Designing a minibinder against a PPM-type phosphatase domain

The target is a PPM-type phosphatase domain-containing protein from Hyphomicrobiales.

Target sequence: MELDWAVHVRSYPGAPRGGDSGIVIPARDGALAALIDGAGHGLSAYHIAERARTFVYDNPDGEPDALLERLDQTLRGTSGAAISIARLRNGELSFCGIGNVQASLALRPLEMRVGVVGLRMRRPKIIRTELKRDVWFLMHTDGLSSPTHIPVGSAVHVARSLVEKFGSHNDDASVLALRWREPVR

Starting binder: LELNFEDDSEDPKSIFKAAKKVVKKAAKLIKKKKEEGNAKLKVGSVVYTFKFSPDGKLTEETESPA

Co-folded model of the target and the binder:
Amino acid sequence: MELDWAVHVRSYPGAPRGGDSGIVIPARDGALAALIDGAGHGLSAYHIAERARTFVYDNPDGEPDALLERLDQTLRGTSGAAISIARLRNGELSFCGIGNVQASLALRPLEMRVGVVGLRMRRPKIIRTELKRDVWFLMHTDGLSSPTHIPVGSAVHVARSLVEKFGSHNDDASVLALRWREPVR
Amino acid sequence: LELNFEDDSEDPKSIFKAAKKVVKKAAKLIKKKKEEGNAKLKVGSVVYTFKFSPDGKLTEETESPA
Repeated sequence: MELDWAVHVRSYPGAPRGGDSGIVIPARDGALAALIDGAGHGLSAYHIAERARTFVYDNPDGEPDALLERLDQTLRGTSGAAISIARLRNGELSFCGIGNVQASLALRPLEMRVGVVGLRMRRPKIIRTELKRDVWFLMHTDGLSSPTHIPVGSAVHVARSLVEKFGSHNDDASVLALRWREPVR
Repeated sequence: LELNFEDDSEDPKSIFKAAKKVVKKAAKLIKKKKEEGNAKLKVGSVVYTFKFSPDGKLTEETESPA
């Protein structure tokens, strides 16, 4: 399995720091991916997202729903975050999202639960589905309008182009792009 | 202005810490020069590209495989 992935974050120019943060941790048969939108604005949103990102880096073997349960405890007492987490393993995608960090397969949306991790979170519900070879898994924060097409290219080109084309100039905008390919023999 | 950095860290926590250090260092240099700039960090299996405004503010960040 060969992974093509990128995380691209563009900060709102009128604010000192953005609250968007993304993670991909490659594994032998896939990856763990998360996209985080820290609640609030400025420095407090940044610190919430940084705490969540650090927690995911420290717990790379967790399932998406279990990670969200633990993140809810970790972010307790803060303004919280919208968080979507996916694990790819042998072509199976396990997805769980709380809030409004959108996720899609070939632009077909995956269902999430309303809420705020660390503040108001219902029990997460995991979705298990197939990620077929060469199909784009995308996550994006609410600073992007829903993309209507995916440009041809690498994950870096896709993530940057989607932020440029669909990102609001009045908000932080972030994309995580992931696909897997068969190794060239 | 283009800055290039490398780091030998391999574990995710050390990689993240290295990225934060590069951002702080690059921001200071770019603010001194008063022109926009980029910093690139190669660390472990990851590449970071950071873009800064002339006042040293980090405006864009891309993370991808090395």

All structures and binding outcomes here are computed predictions, and none comes from an assay.

1. The first candidate is T49N/E60L. Binder T49 grazes target R160, while binder E60 hydrogen-bonds to target H8 and rests against H8 and R10. Predicted binding is greatly reduced, so the starting design remains the parent. No reliable pose emerges. Leucine may suit the polar H8/R10 surface poorly, though either substitution could be responsible.

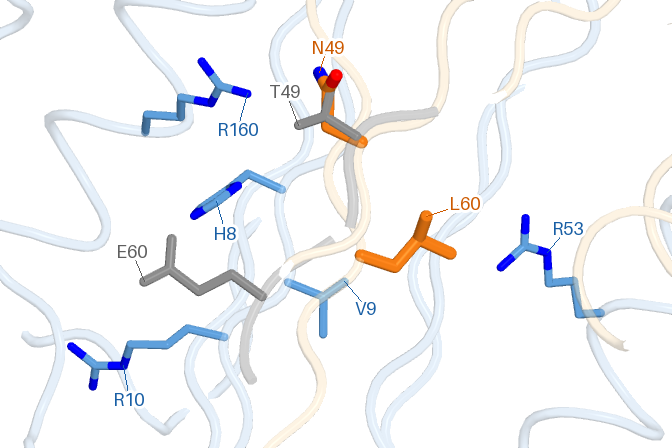
T49N/E60L overlaid on the parent's pose near target H8, R10 and R160, with old side chains gray, new ones orange and target residues blue. The close-ups each come from a single predicted structure, whose polar contacts are dashed; the description keeps to bonds found in a majority of the models.

2. In Y48W/S64F, both original residues make only glancing contact: Y48 with target R53 and Y57, and S64 with target W5, A6 and V156. The candidate is predicted to bind far worse. It cannot be placed with confidence, perhaps because there is too little room for the larger rings.

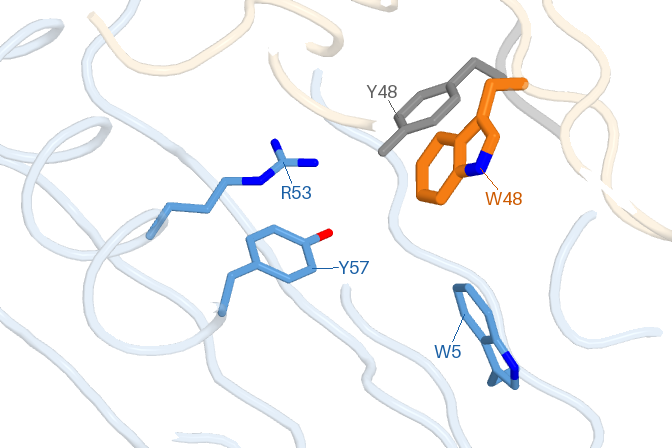
Y48W overlaid on the parent's pose near target W5, R53 and Y57.

3. K20Y/P65F replaces a helix lysine paired with target E50 and a proline lying against target W5. This is expected to reduce affinity sharply. F65 reaches target L3, W5 and P26, but Y20 finds no stable partner, and binder E63 loses its hydrogen bond to target Y57. The added packing apparently cannot offset the lost polar contacts.

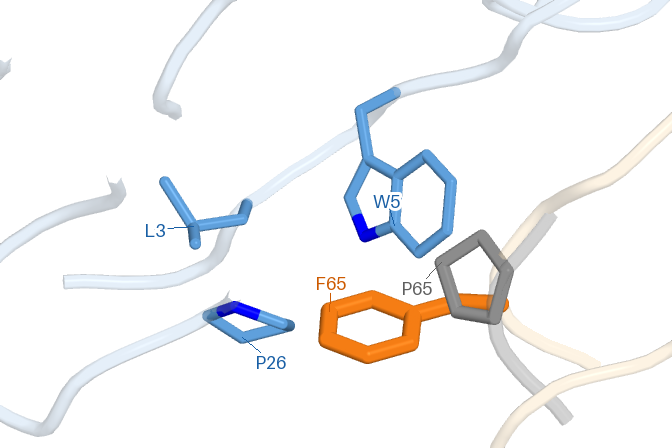
P65F with target L3, W5 and P26.

4. T62S/E63D alters binder strand 4. T62 hydrogen-bonds to target H8 and R160. E63 pairs its backbone with target V7, touches W5, forms a salt bridge with R53 and hydrogen-bonds to Y57. The pair is predicted to weaken binding. S62 keeps only H8, D63 no longer bonds to Y57, and binder E61 loses its bonds to H8 and R53. The smaller side chains probably support the strand less well.

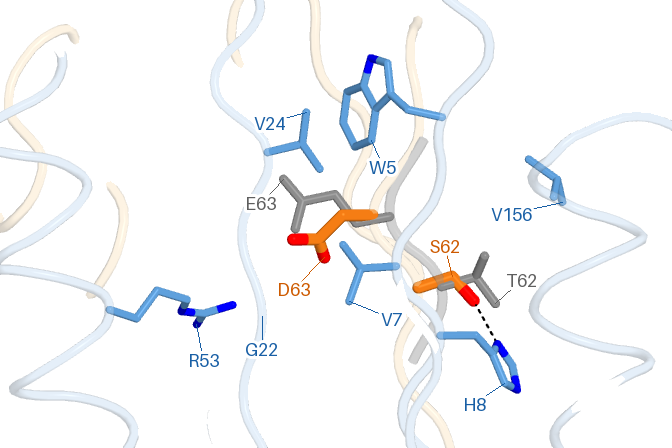
T62S/E63D with target W5, V7, H8 and R53.

5. Next is E61D/P65Y. Binder E61 makes backbone hydrogen bonds with target H8 and V9 and a salt bridge with R53, and P65 touches target W5. Predicted binding is reduced. D61 keeps the backbone bonds but seems too short to reach R53. Y65 spreads over target L3, W5 and P26, again without a net benefit.

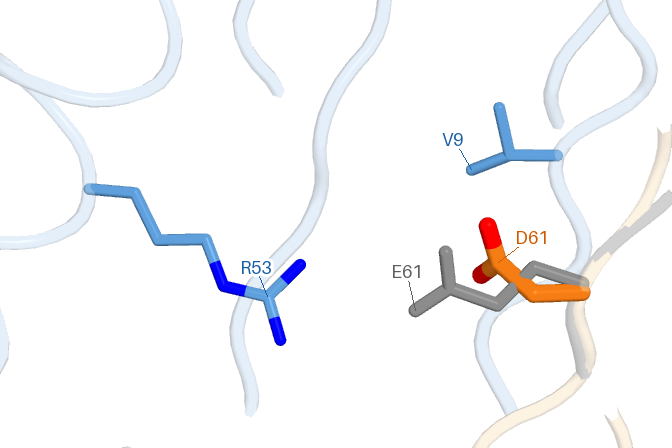
E61D with target V9 and R53.

6. E60R/E63D changes the glutamate on target H8 and R10 and the one contacting target W5, V7, R53 and Y57. The candidate is predicted to bind much worse. It has no dependable pose. Since D63 still allowed one in candidate 4, suspicion falls on R60, whose positive charge would sit beside target R10.

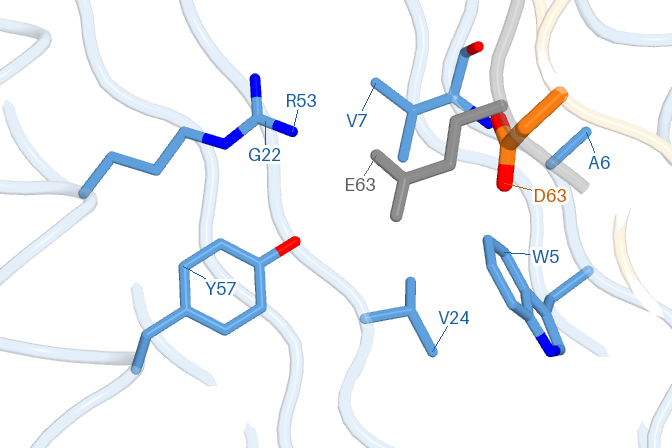
E63D overlaid on the parent's pose near target W5, V7, R53 and Y57.

7. F16Y/K20N alters the binder helix, where F16 lies against target E50, R53 and Y57, and K20 pairs with E50. This is expected to reduce affinity. The pose shifts: Y16 touches only E50, N20 bonds to target R17, and binder E61 trades R53 for R17. Losing the lysine's salt bridge may let the helix slide.

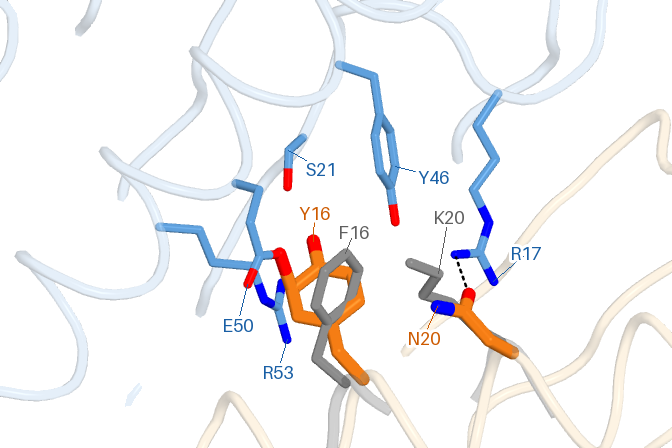
F16Y/K20N near target R17, E50 and R53, with the parent overlaid on the new pose.

8. F16Y/T49E changes the same phenylalanine, along with the threonine that brushes target R160. Predicted binding is improved, and this candidate becomes the parent. Y16 keeps its ring against target R53 and Y57 while hydrogen-bonding to E50, and E49 forms a salt bridge with R160. Either new bond could explain the gain, which comes even though binder E63 releases target Y57. The contrast with candidate 7 shows how much the accompanying substitution matters.

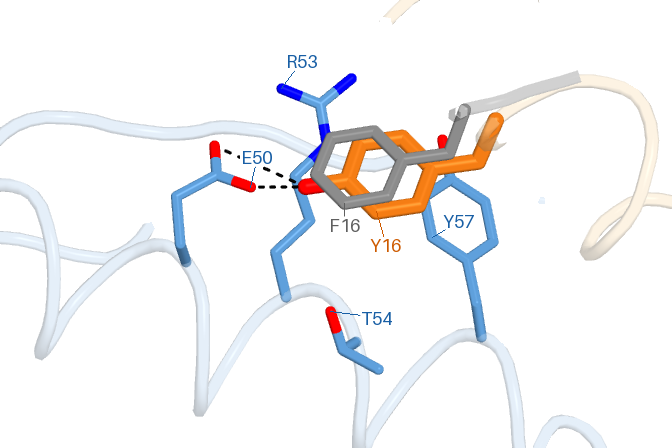
F16Y with target E50, R53, T54 and Y57.

9. In Y48F/K57N, the tyrosine only skims target R53 and Y57. The lysine, in a binder loop, bonds to the backbone of target Y12 and A15 and touches P16. Predicted binding is essentially unchanged, and the parent is retained. F48 has no lasting contact and N57 keeps only P16. Contacts gained elsewhere, including those of binder P12 and I15 with target Y57, may balance the losses.

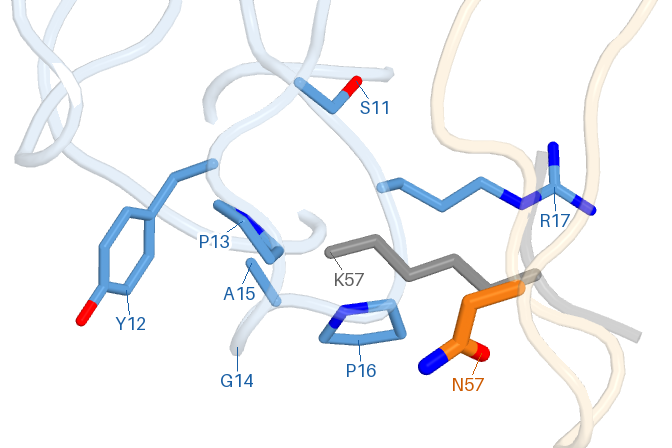
K57N beside the target loop from S11 to R17.

10. Y16L/K57W replaces the tyrosine on target E50, R53 and Y57 and the lysine that holds the target loop. The candidate is predicted to bind worse. L16 lies against target R53, T54 and Y57 but cannot hydrogen-bond to E50, and W57 merely rests on target P16. Giving up polar bonds at both sites is a plausible cause.

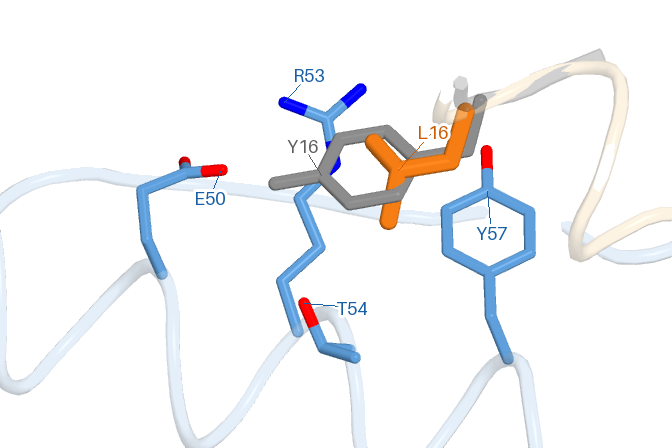
Y16L with target E50, R53, T54 and Y57.

11. E49N/E60K substitutes the glutamate paired with target R160 and the one on target H8 and R10. This is predicted to weaken binding severely. No trustworthy pose is found. Removing two acids and adding a base likely clashes with this arginine-bearing surface.

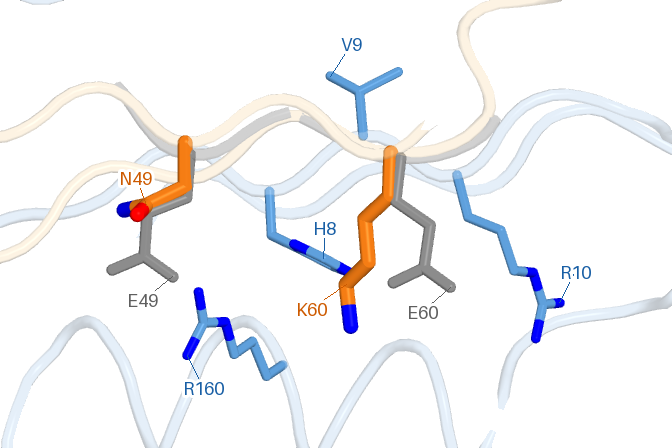
E49N/E60K overlaid on the parent's pose near target H8, R10 and R160.

12. K57E/E61L changes the lysine bonded to the target loop and the glutamate paired with target R53. Predicted binding is reduced. E57 hardly reaches target P16, and a carboxylate cannot donate hydrogen bonds to backbone carbonyls. L61 preserves the backbone bonds to target H8 and V9 but, like D61, lacks the salt bridge, which suggests that this bridge matters.

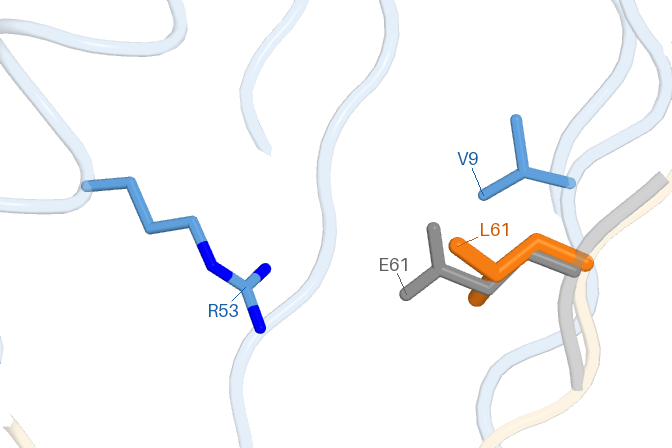
E61L with target V9 and R53.

13. K57L/E60Q again changes the loop lysine, now with the glutamate on target H8 and R10. The pair is expected to reduce affinity. L57 only brushes target G14, A15 and P16. Q60 still lies against H8 and R10, without the hydrogen bond. Lost loop bonds, lost charge near R10, or both may be responsible.

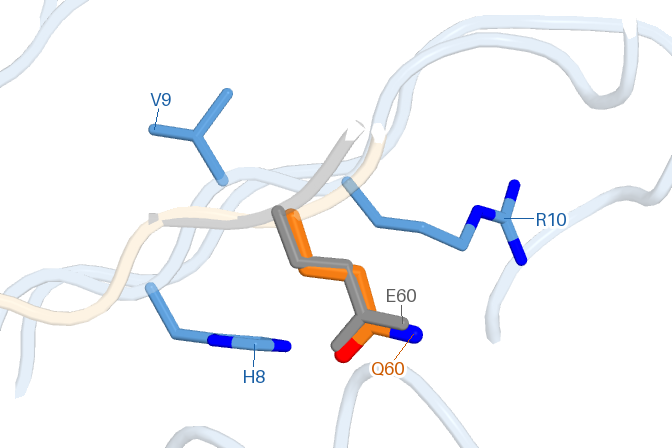
E60Q with target H8, V9 and R10.

14. In K13E/Y48A, binder K13 forms a salt bridge with target D58, and Y48 lightly contacts target R53 and Y57. The candidate is predicted to bind worse. E13 puts a negative charge next to D58, A48 has no stable contact, and binder Y16 slips off R53. Repulsion probably contributes, as may the space left by the missing ring.

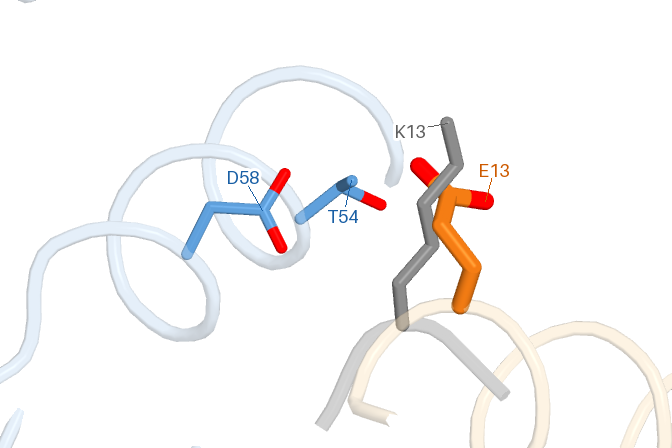
K13E near target T54 and D58, with the parent overlaid on the new pose.

15. T59L/E63I alters strand 4, where T59 pairs its backbone with target S11, and E63 contacts target W5, V7 and R53. This is predicted to strengthen binding, and the candidate becomes the parent. Both backbone pairings persist. I63 gives up the R53 salt bridge and lies against W5 and V7, a hydrophobic patch that plausibly suits a branched, strand-favoring residue, although L59 may also contribute. Elsewhere, binder Y16 gains a hydrogen bond to R53, while binder E60 loses its hydrogen bond to target H8 and binder K13 its salt bridge with target D58.

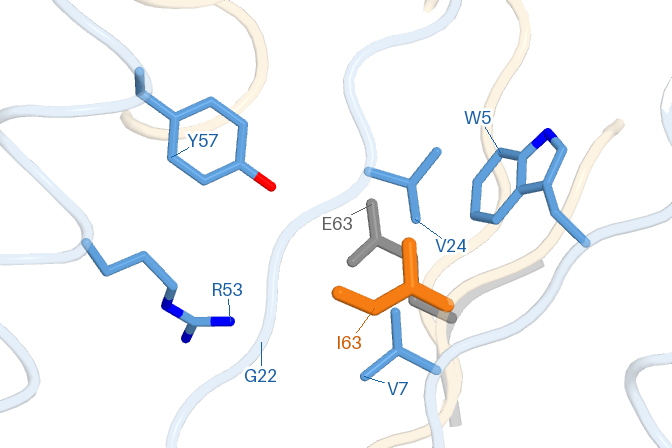
E63I with target W5, V7, R53 and Y57.

16. Y16V/Y48K replaces two tyrosines. Y16 bonds to target E50 and R53 and lies against T54 and Y57, while Y48 now bonds to target Y57. Predicted binding is greatly reduced. Neither new residue holds a contact with the target. Valine is probably too small to span this site, and lysine may be unwelcome near R53.

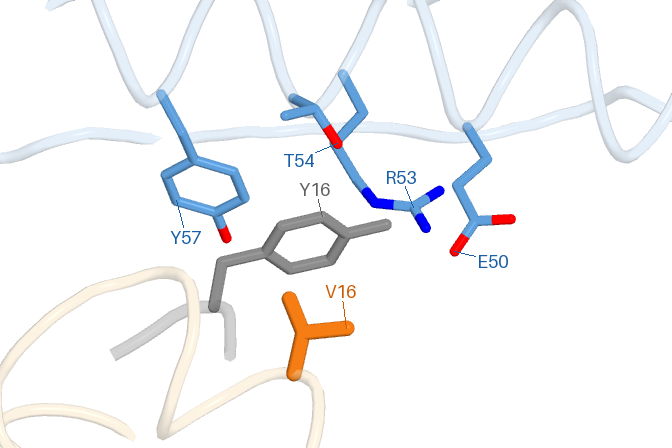
Y16V with target E50, R53, T54 and Y57.

17. In F50Y/K57N, binder F50 has no regular target contact, while K57 bonds to the backbone of target Y12, P13 and A15 and touches P16. Predicted binding is about the same, so the parent stays. Y50 also makes no stable contact. N57 keeps the P13 bond and rests on A15 and P16, and binder L58 gains a backbone bond with target P16, which may compensate.

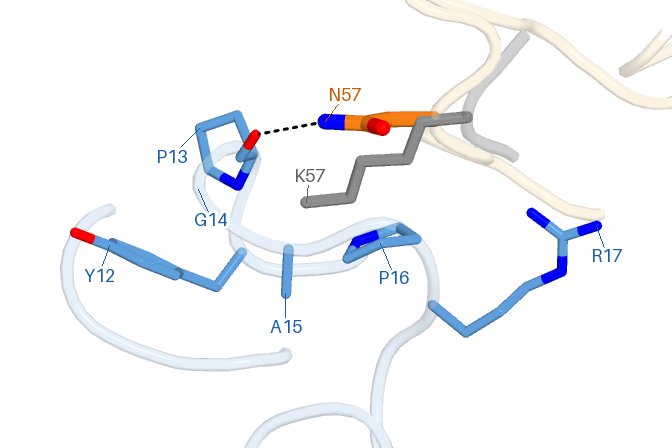
K57N with target Y12, P13, A15 and P16.

The best design is candidate 15, which carries F16Y/T49E/T59L/E63I. It has a confidently modelled interface and is predicted to bind far better than the starting binder.

Final sequence: LELNFEDDSEDPKSIYKAAKKVVKKAAKLIKKKKEEGNAKLKVGSVVYEFKFSPDGKLLEETISPA

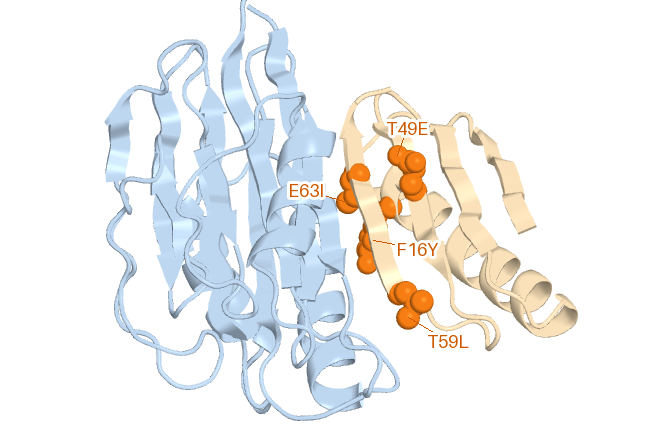
The final complex, with the target pale blue, the binder pale orange and side chains that differ from the start shown as orange spheres.

The predictions favor a binder strand that pairs through positions 59, 61 and 63 with target S11, V9 and V7. Along it, they favor glutamate at 60 beside target R10, glutamate at 61 reaching R53, threonine at 62 for H8 and R160, and isoleucine at 63 on W5 and V7. Binder E49 supplies a further acid for target R160. On the helix, they favor tyrosine at 16, whose ring and hydroxyl together engage target E50, R53, T54 and Y57. An aromatic residue of moderate size suits binder position 48, and lysine or asparagine suits 57 beside the target loop.

Because every substitution comes paired with another, these preferences are inferences. The predictions argue against basic or hydrophobic residues at binder position 60, an acid at 13, aliphatic residues at 16, replacing K20, and shortening E61 or T62. Larger rings at 48, 57, 64 and 65 appear only in candidates predicted to bind worse, even where they add packing.